The target was the ATP-dependent Clp protease proteolytic subunit from the Patescibacteria group.

Target sequence: MPKVKKQKRKNKVISSTKKRQTVSLMSDYFILFSGVIDKEPAERLLSAMNNAGKNGVGRIVIFFSSFGGSIYHGFQLATIIQNSKIPIVIHATNHIDSIANVVYLSAKQRSAESHAKFYLHGASTTGSFNERELKDALSATQTNNSRIAYFISENTNLPLTKVKSLMEEGVTISAQDALKYGIANEVIHKQIPNGVLREDIIYID

Starting minibinder sequence: GEYSEYDIPLYDDGGEPLTKEQRLEMARAVLREELSDEDDEDLYRALLEQAERMIERGIYFYVFVYIEDD

This is the structural model for those sequences.
């Protein structure tokens, strides 16, 4: 949460128009997520977000790092984050890899530490397949690649063709390039305010 | 525009809990300073009442002040 200087009221003799001032009370709900995007960590994140709503907080701030995981759970989280009635800020603390980028991009307000990095790669699948199952797996993988690429392009400055190229190459994007590409809206150091008790911070690993 | 955030924390810099009365006085001081005009009195009272409810619930919050550009 940034602190900024106050601008003192200007000379009354010069201006007949008074500045408008908005004053409000804001509260934050802090979540530290460093887990795999899988069933249990996703359920814990959803539960924490629901609990924030019950407590009447004004904003959810997620300090986020993840090596990725399940495409299914990533899009499940993304949908809920996009539809949240409580404003959500996601702050990249370290690694945002694979499907975790979809979760990160689902928030409108996105910031990153200067040392954060974003890794994009194509979807993969493993298993033992007969011929029909292999065709099905290929179709599913192609669909998932398209879903991910489209989601990234819709929520960044990157054209779809560029996103597909980056995913095929398997590239790591610095925080500075993430800002340029519209992956992050801001590169800034964030910390949880000193007045927040550790027991009031939700840890998901 | 310019903005300011004034924390109304749960703990002091040394990590000791602030009392409800201490938090309320902090909130009152900030709100009084920022909403000192006669036309602001209704908003001041409404926000102070909201602050009292948040303090009773033990909620961390801050006062957000946004000033529009000329």
């Amino acid at each position: 949460m940034p602190k900024v200087k106050k601008q003192k009221r200007k000379n009354k003799v010069i201006s007949s128009t008074k500045k408008r001032q908005t004053v409000s009370l804001m509260s934050d709900y802090f979540i530290l997520f460093s887990g795999v995007i899988d069933k249990e960590p996703a359920e814990r994140l959803l539960s924490a977000m629901n609990n924030a709503g019950k407590n009447g907080v004004g904003r959810i701030v997620i300090f986020f790092s993840s090596f990725g995981g399940s495409i299914y759970h990533g899009f499940q989280l993304a949908t809920i984050i996009q539809n949240s009635k409580i404003p959500i800020v996601i702050h990249a603390t370290n690694h945002i890899d694979s499907i975790a980028n979809v979760v990160y991009l689902s928030a409108k307000q996105r910031s990153a530490e200067s040392h954060a990095k974003f890794y994009l790669h194509g979807a993969s699948t493993t298993g033992s397949f007969n011929e029909r199952e292999l065709k099905d797996a290929l179709s599913a993988t192609q669909t998932n690649n398209s879903r991910i690429a489209y989601f990234i392009s819709e929520n960044t400055n990157l054209p779809l063709t560029k996103v597909k190229s980056l995913m095929e190459e398997g590239v790591t994007i610095s925080a500075q390039d993430a800002l340029k590409y519209g992956i992050a809206n801001e590169v800034i150091h964030k910390q949880i305010p000193n007045g927040v008790l550790r027991e009031d911070i939700i840890y998901i690993d | 525009g310019e903005y300011s955030e004034y924390d109304i924390p749960l703990y002091d810099d040394g990590g000791e809990p602030l009392t409800k009365e201490q938090r309320l006085e902090m909130a009152r001081a900030v709100l009084r300073e920022e909403l000192s005009d006669e036309d602001d009195e209704d908003l001041y009272r409404a926000l102070l009442e909201q602050a009292e409810r948040m303090i009773e619930r033990g909620i961390y919050f801050y006062v957000f002040v946004y000033i529009e550009d000329d």

All structures and binding outcomes here were predicted by computer, and none was measured.

After Y11->L + Y60->H, the binder was predicted to hold the target more tightly than the starting design did. Both replacements lay in binder loops. Position 11 moved from the target's L197 to N194 and G195, while the smaller ring at 60 kept the target's P193 but left F30 and V196. The binder's N-terminal segment also gained backbone hydrogen bonds to the target's K5, Q7 and R9, although binder Y62 lost its hydrogen bond to target R59. Neither replacement could be credited alone, and this mutant became the baseline.

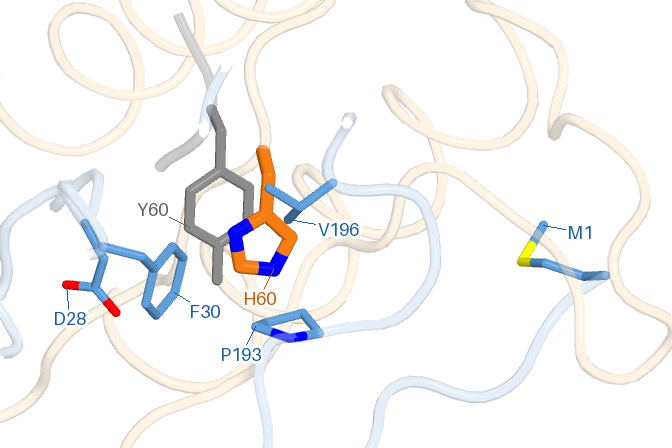
Y60->H near the target's D28, F30, P193 and V196, with the old side chain in gray, the new one in orange and target residues in blue. Each close-up shows one of several predicted models, with close polar atoms joined by dashes; the description keeps to bonds found in a majority of the models.

V63->D was a probable severe impairment to binding. V63, in the binder's second strand, had packed against the target's L25, and with aspartate the model found no reliable binding arrangement. A charge pressed against leucine would lose water without gaining a partner, a likely cause.

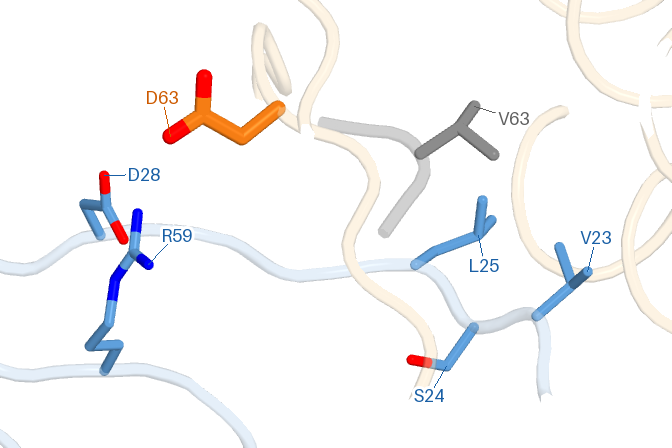
V63->D overlaid on the earlier design's pose, near the target's V23, S24 and L25.

Relative to the baseline, A51->N + D69->E made a far poorer predicted binder. A51, in the binder's second helix, had only grazed the target's L25, and loop residue D69 had no lasting target contact. The mutant could not be placed with confidence. A larger, polar asparagine may have disturbed the hydrophobic packing near L25, but it was not tested alone.

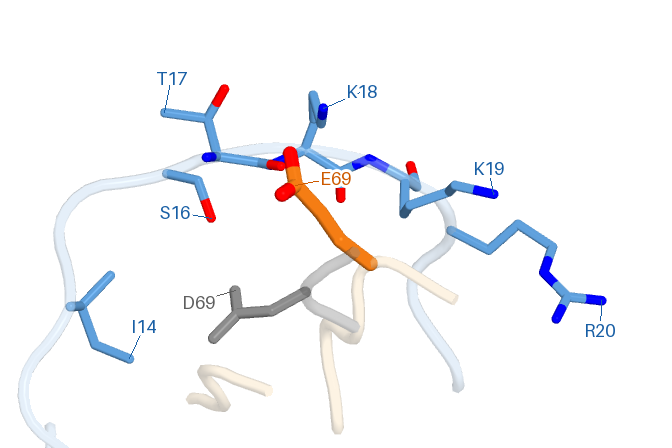
D69->E overlaid on the earlier design's pose, near the target's S16 through R20.

The computed verdict on Y66->E was improved binding. This second-strand position kept its backbone hydrogen bond to the target's T22, which needs no particular side chain. Nearby, binder V65 regained packing on target Q21, while binder E2 lost a salt bridge to target K8. Glutamate might suit the target's lysine- and arginine-rich N-terminal region, but no new charge pair showed this. The replacement joined the baseline.

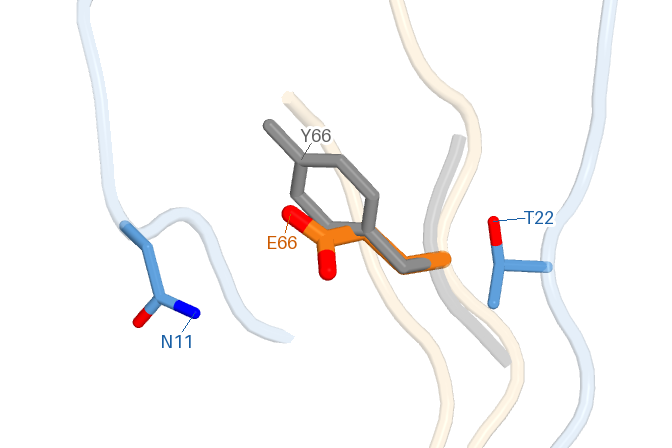
Y66->E beside the target's N11 and T22.

The model indicated that F64->V strengthened the interface. Both residues made a backbone hydrogen bond to the target's S24 and packed on M26, so the contacts did not explain the gain. Valine's branched side chain favors strand geometry and may have steadied the pairing. It was carried forward.

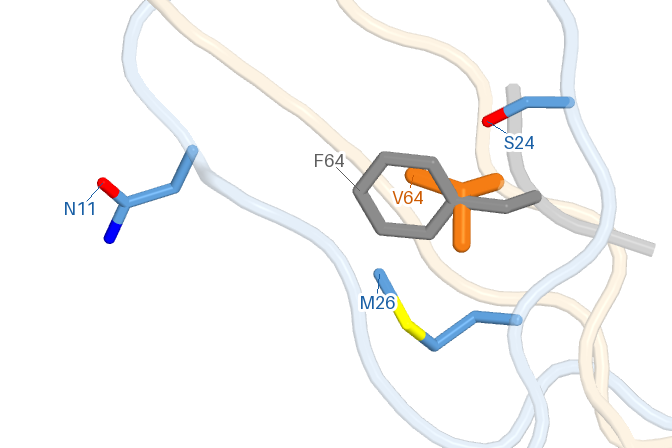
F64->V beside the target's N11, S24 and M26.

Following L10->F + L47->Y, predicted binding was greatly reduced. Binder loop position 10 still packed on the target's G195 and V196. In the second helix, Y47 kept leucine's contact with target V23 and added a hydrogen bond to its backbone. Either ring may have been too bulky for its site, though the contacts revealed no clear cause.

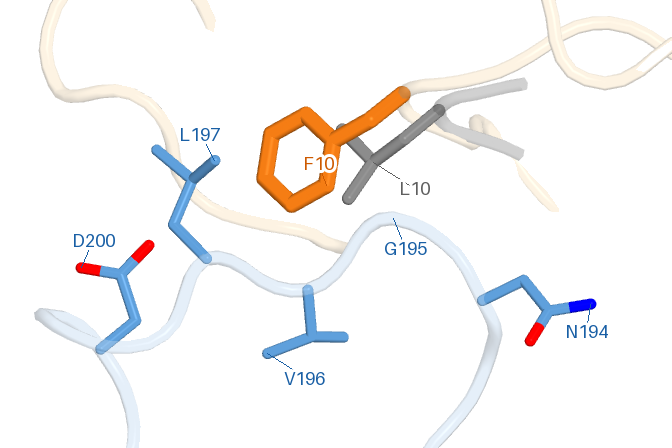
L10->F near the target's N194 through L197.

After L31->Q + D70->S, the binder was expected to grip much more loosely than the baseline. L31, in its first helix, had brushed the target's V23, whereas glutamine made no persistent contact. The terminal S70 gained a backbone hydrogen bond to target K18. Losing a leucine that supported the binder's hydrophobic core was a plausible cause, although the pair was not separated.

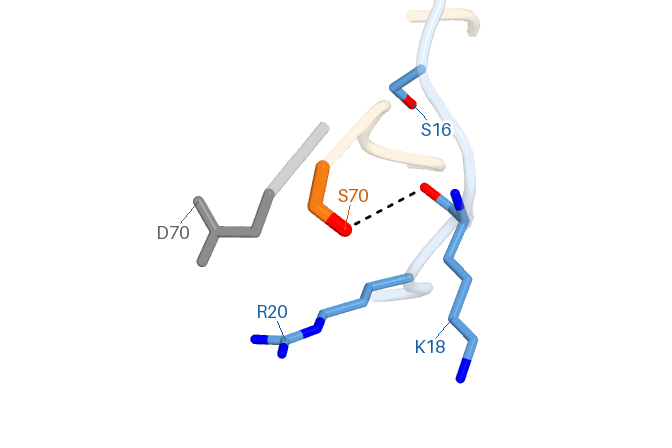
D70->S near the target's S16, K18 and R20.

Q50->E was probably a wash for binding. Both side chains lay against the target's L25 from the binder's second helix. They are similar in shape, and presumably the carbon stem did the packing while the tip stayed in water. The baseline kept Q50.

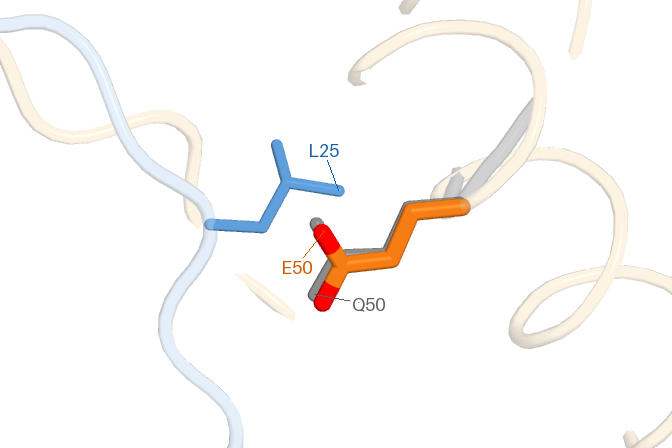
Q50->E beside the target's L25.

Compared with the baseline, S4->T + H60->D gave a much weaker binder in the prediction. In the first strand, S4 had lightly touched the target's K8, and T4 packed on K6. D60 touched target V196 in place of P193. Binder L10 slid from target G195 and V196 to L197, and binder E5 lost a salt bridge to target R59. Trading a ring for a small charged group may have unsettled this nonpolar patch, though T4 could have contributed.

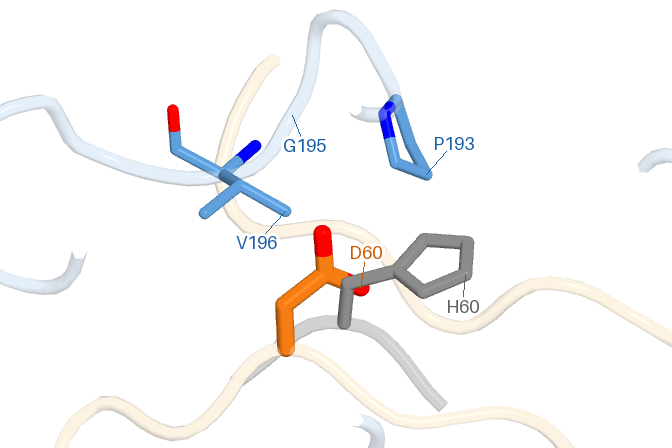
H60->D near the target's P193, G195 and V196.

For L35->F, the predicted verdict was essentially unchanged binding. This binder loop position packed on the target's V23 with either residue, suggesting room for a larger hydrophobic group but no reward for it. L35 stayed.

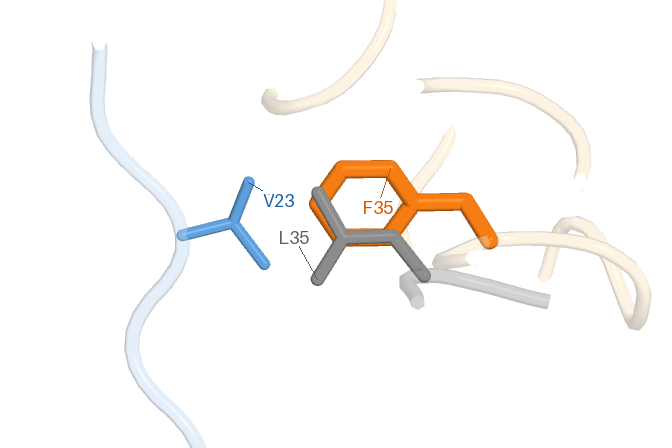
L35->F beside the target's V23.

According to the model, L35->V + D70->I left binding about as strong as before. The smaller valine still reached the target's V23. Unlike aspartate, I70 hydrogen-bonded through its backbone to target S16 and K18 and packed along K18, K19 and R20, while binder D69 formed a salt bridge with K19. These additions brought no net gain, and neither replacement was kept.

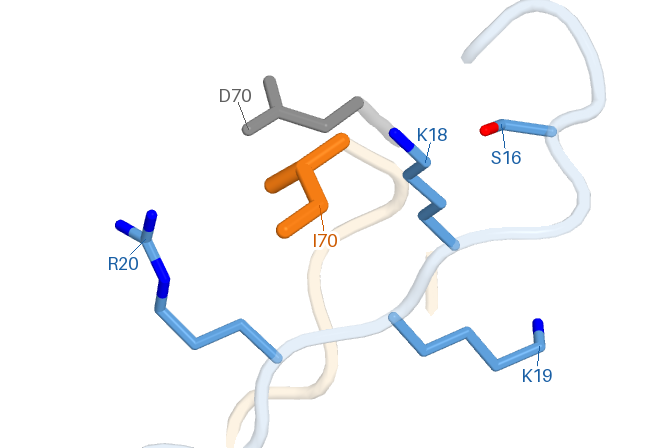
D70->I near the target's S16, K18, K19 and R20.

With D70->Y, computed binding was practically unaltered. Tyrosine engaged the same target residues as isoleucine had, and the salt bridge from binder D69 to target K19 reappeared. Contacts between a chain end and a flexible target loop may have cost as much in lost freedom as they returned. D70 remained.

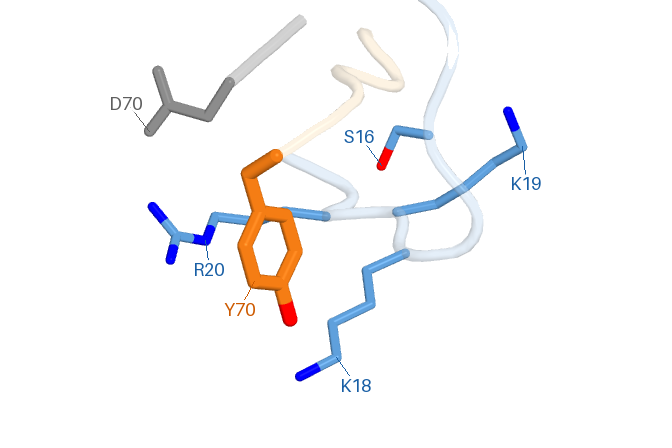
D70->Y near the target's S16, K18, K19 and R20.

After L11->V + E34->Q, the binder was predicted to hold on more tightly than the baseline. The shorter V11 kept the target's N194 and let go of G195. Q34, in the first helix, removed a negative charge while preserving the backbone hydrogen bond to target Q21. No new contact accounted for the improvement, and both replacements entered the baseline together.

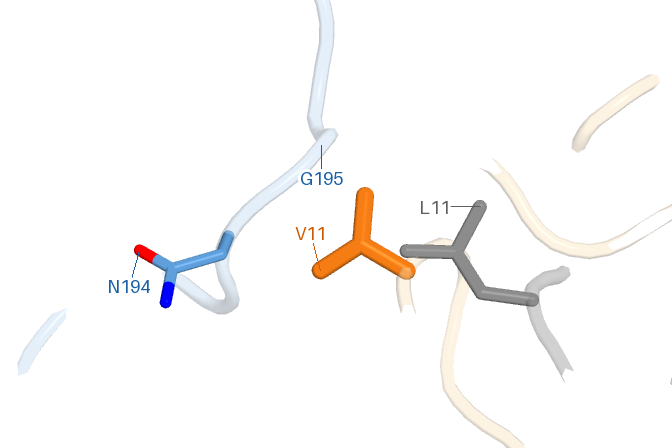
L11->V beside the target's N194 and G195.

L35->M + E68->H probably made no real difference to binding. Methionine was another hydrophobic residue able to pack on the target's V23. H68, just past the binder's second strand, retained the backbone hydrogen bond to target R20, packed on that residue and hydrogen-bonded to T22. The extra contacts gave no clear advantage, so the baseline stood.

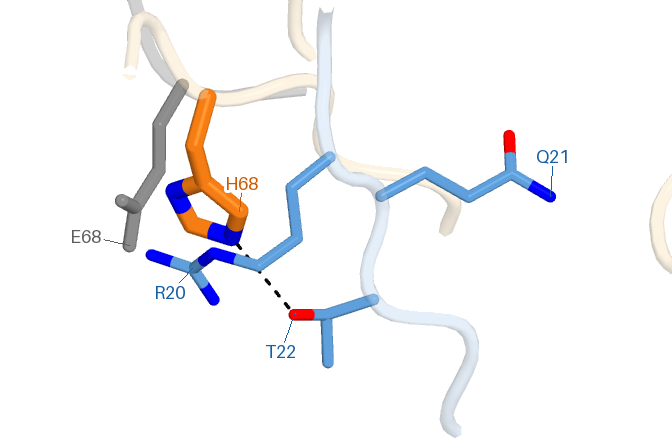
E68->H near the target's R20, Q21 and T22, with the old binder overlaid on the new pose.

Relative to this newer baseline, Q50->E again made an equivalent predicted binder. Packing on the target's L25 persisted, supporting the idea that charge mattered little at this position. It was not adopted.

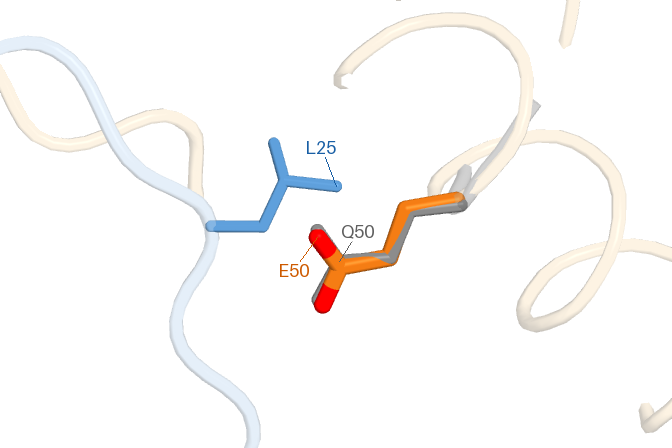
Q50->E next to the target's L25.

The modelled verdict on L47->I + E68->H was roughly unchanged binding, although the binder shifted on the target. I47 kept target V23 and exchanged S24 for L25. H68 again added contacts with target R20 and T22, and also touched Q21, while binder V65 moved from Q21 to V23. The site appeared to accommodate another aliphatic shape at 47, but the baseline was retained.

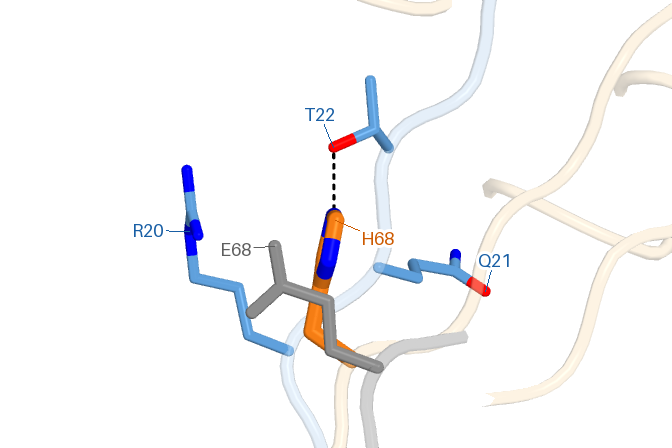
E68->H near the target's R20, Q21 and T22.

The best design overall carried Y11->V + E34->Q + Y60->H + F64->V + Y66->E. It had a confidently modelled interface and was predicted to bind far better than the starting design.

Final sequence: GEYSEYDIPLVDDGGEPLTKEQRLEMARAVLREQLSDEDDEDLYRALLEQAERMIERGIHFYVVVEIEDD

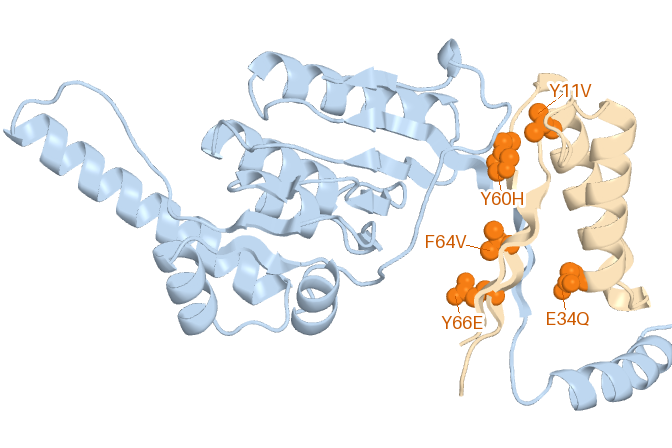
The final complex, with the target in pale blue, the binder in pale orange and side chains that differ from the start as orange spheres.

For this target, the predictions favor a binder strand paired with the target's R20 to M26, through backbone hydrogen bonds from binder positions 62, 64, 66 and 68. Large aromatic side chains were unnecessary at 64 and 66, where valine and glutamate did better. The target's V23 and L25 called for hydrophobic cover, supplied by binder L35, L47, M54, F61 and V63. Position 35 accepted several hydrophobic sizes, and 50 accepted glutamine or glutamate. A second patch, the target's P193 to V196, was met by binder L10, V11 and H60, while binder E5 paired with target R59.

The clearest replacement to avoid is aspartate at 63. The predictions also caution against polar residues at 31 and 51, aromatic rings at 10 and 47, and aspartate at 60, though each was tried only alongside another replacement. Extra contacts from binder positions 68 to 70 brought no predicted benefit.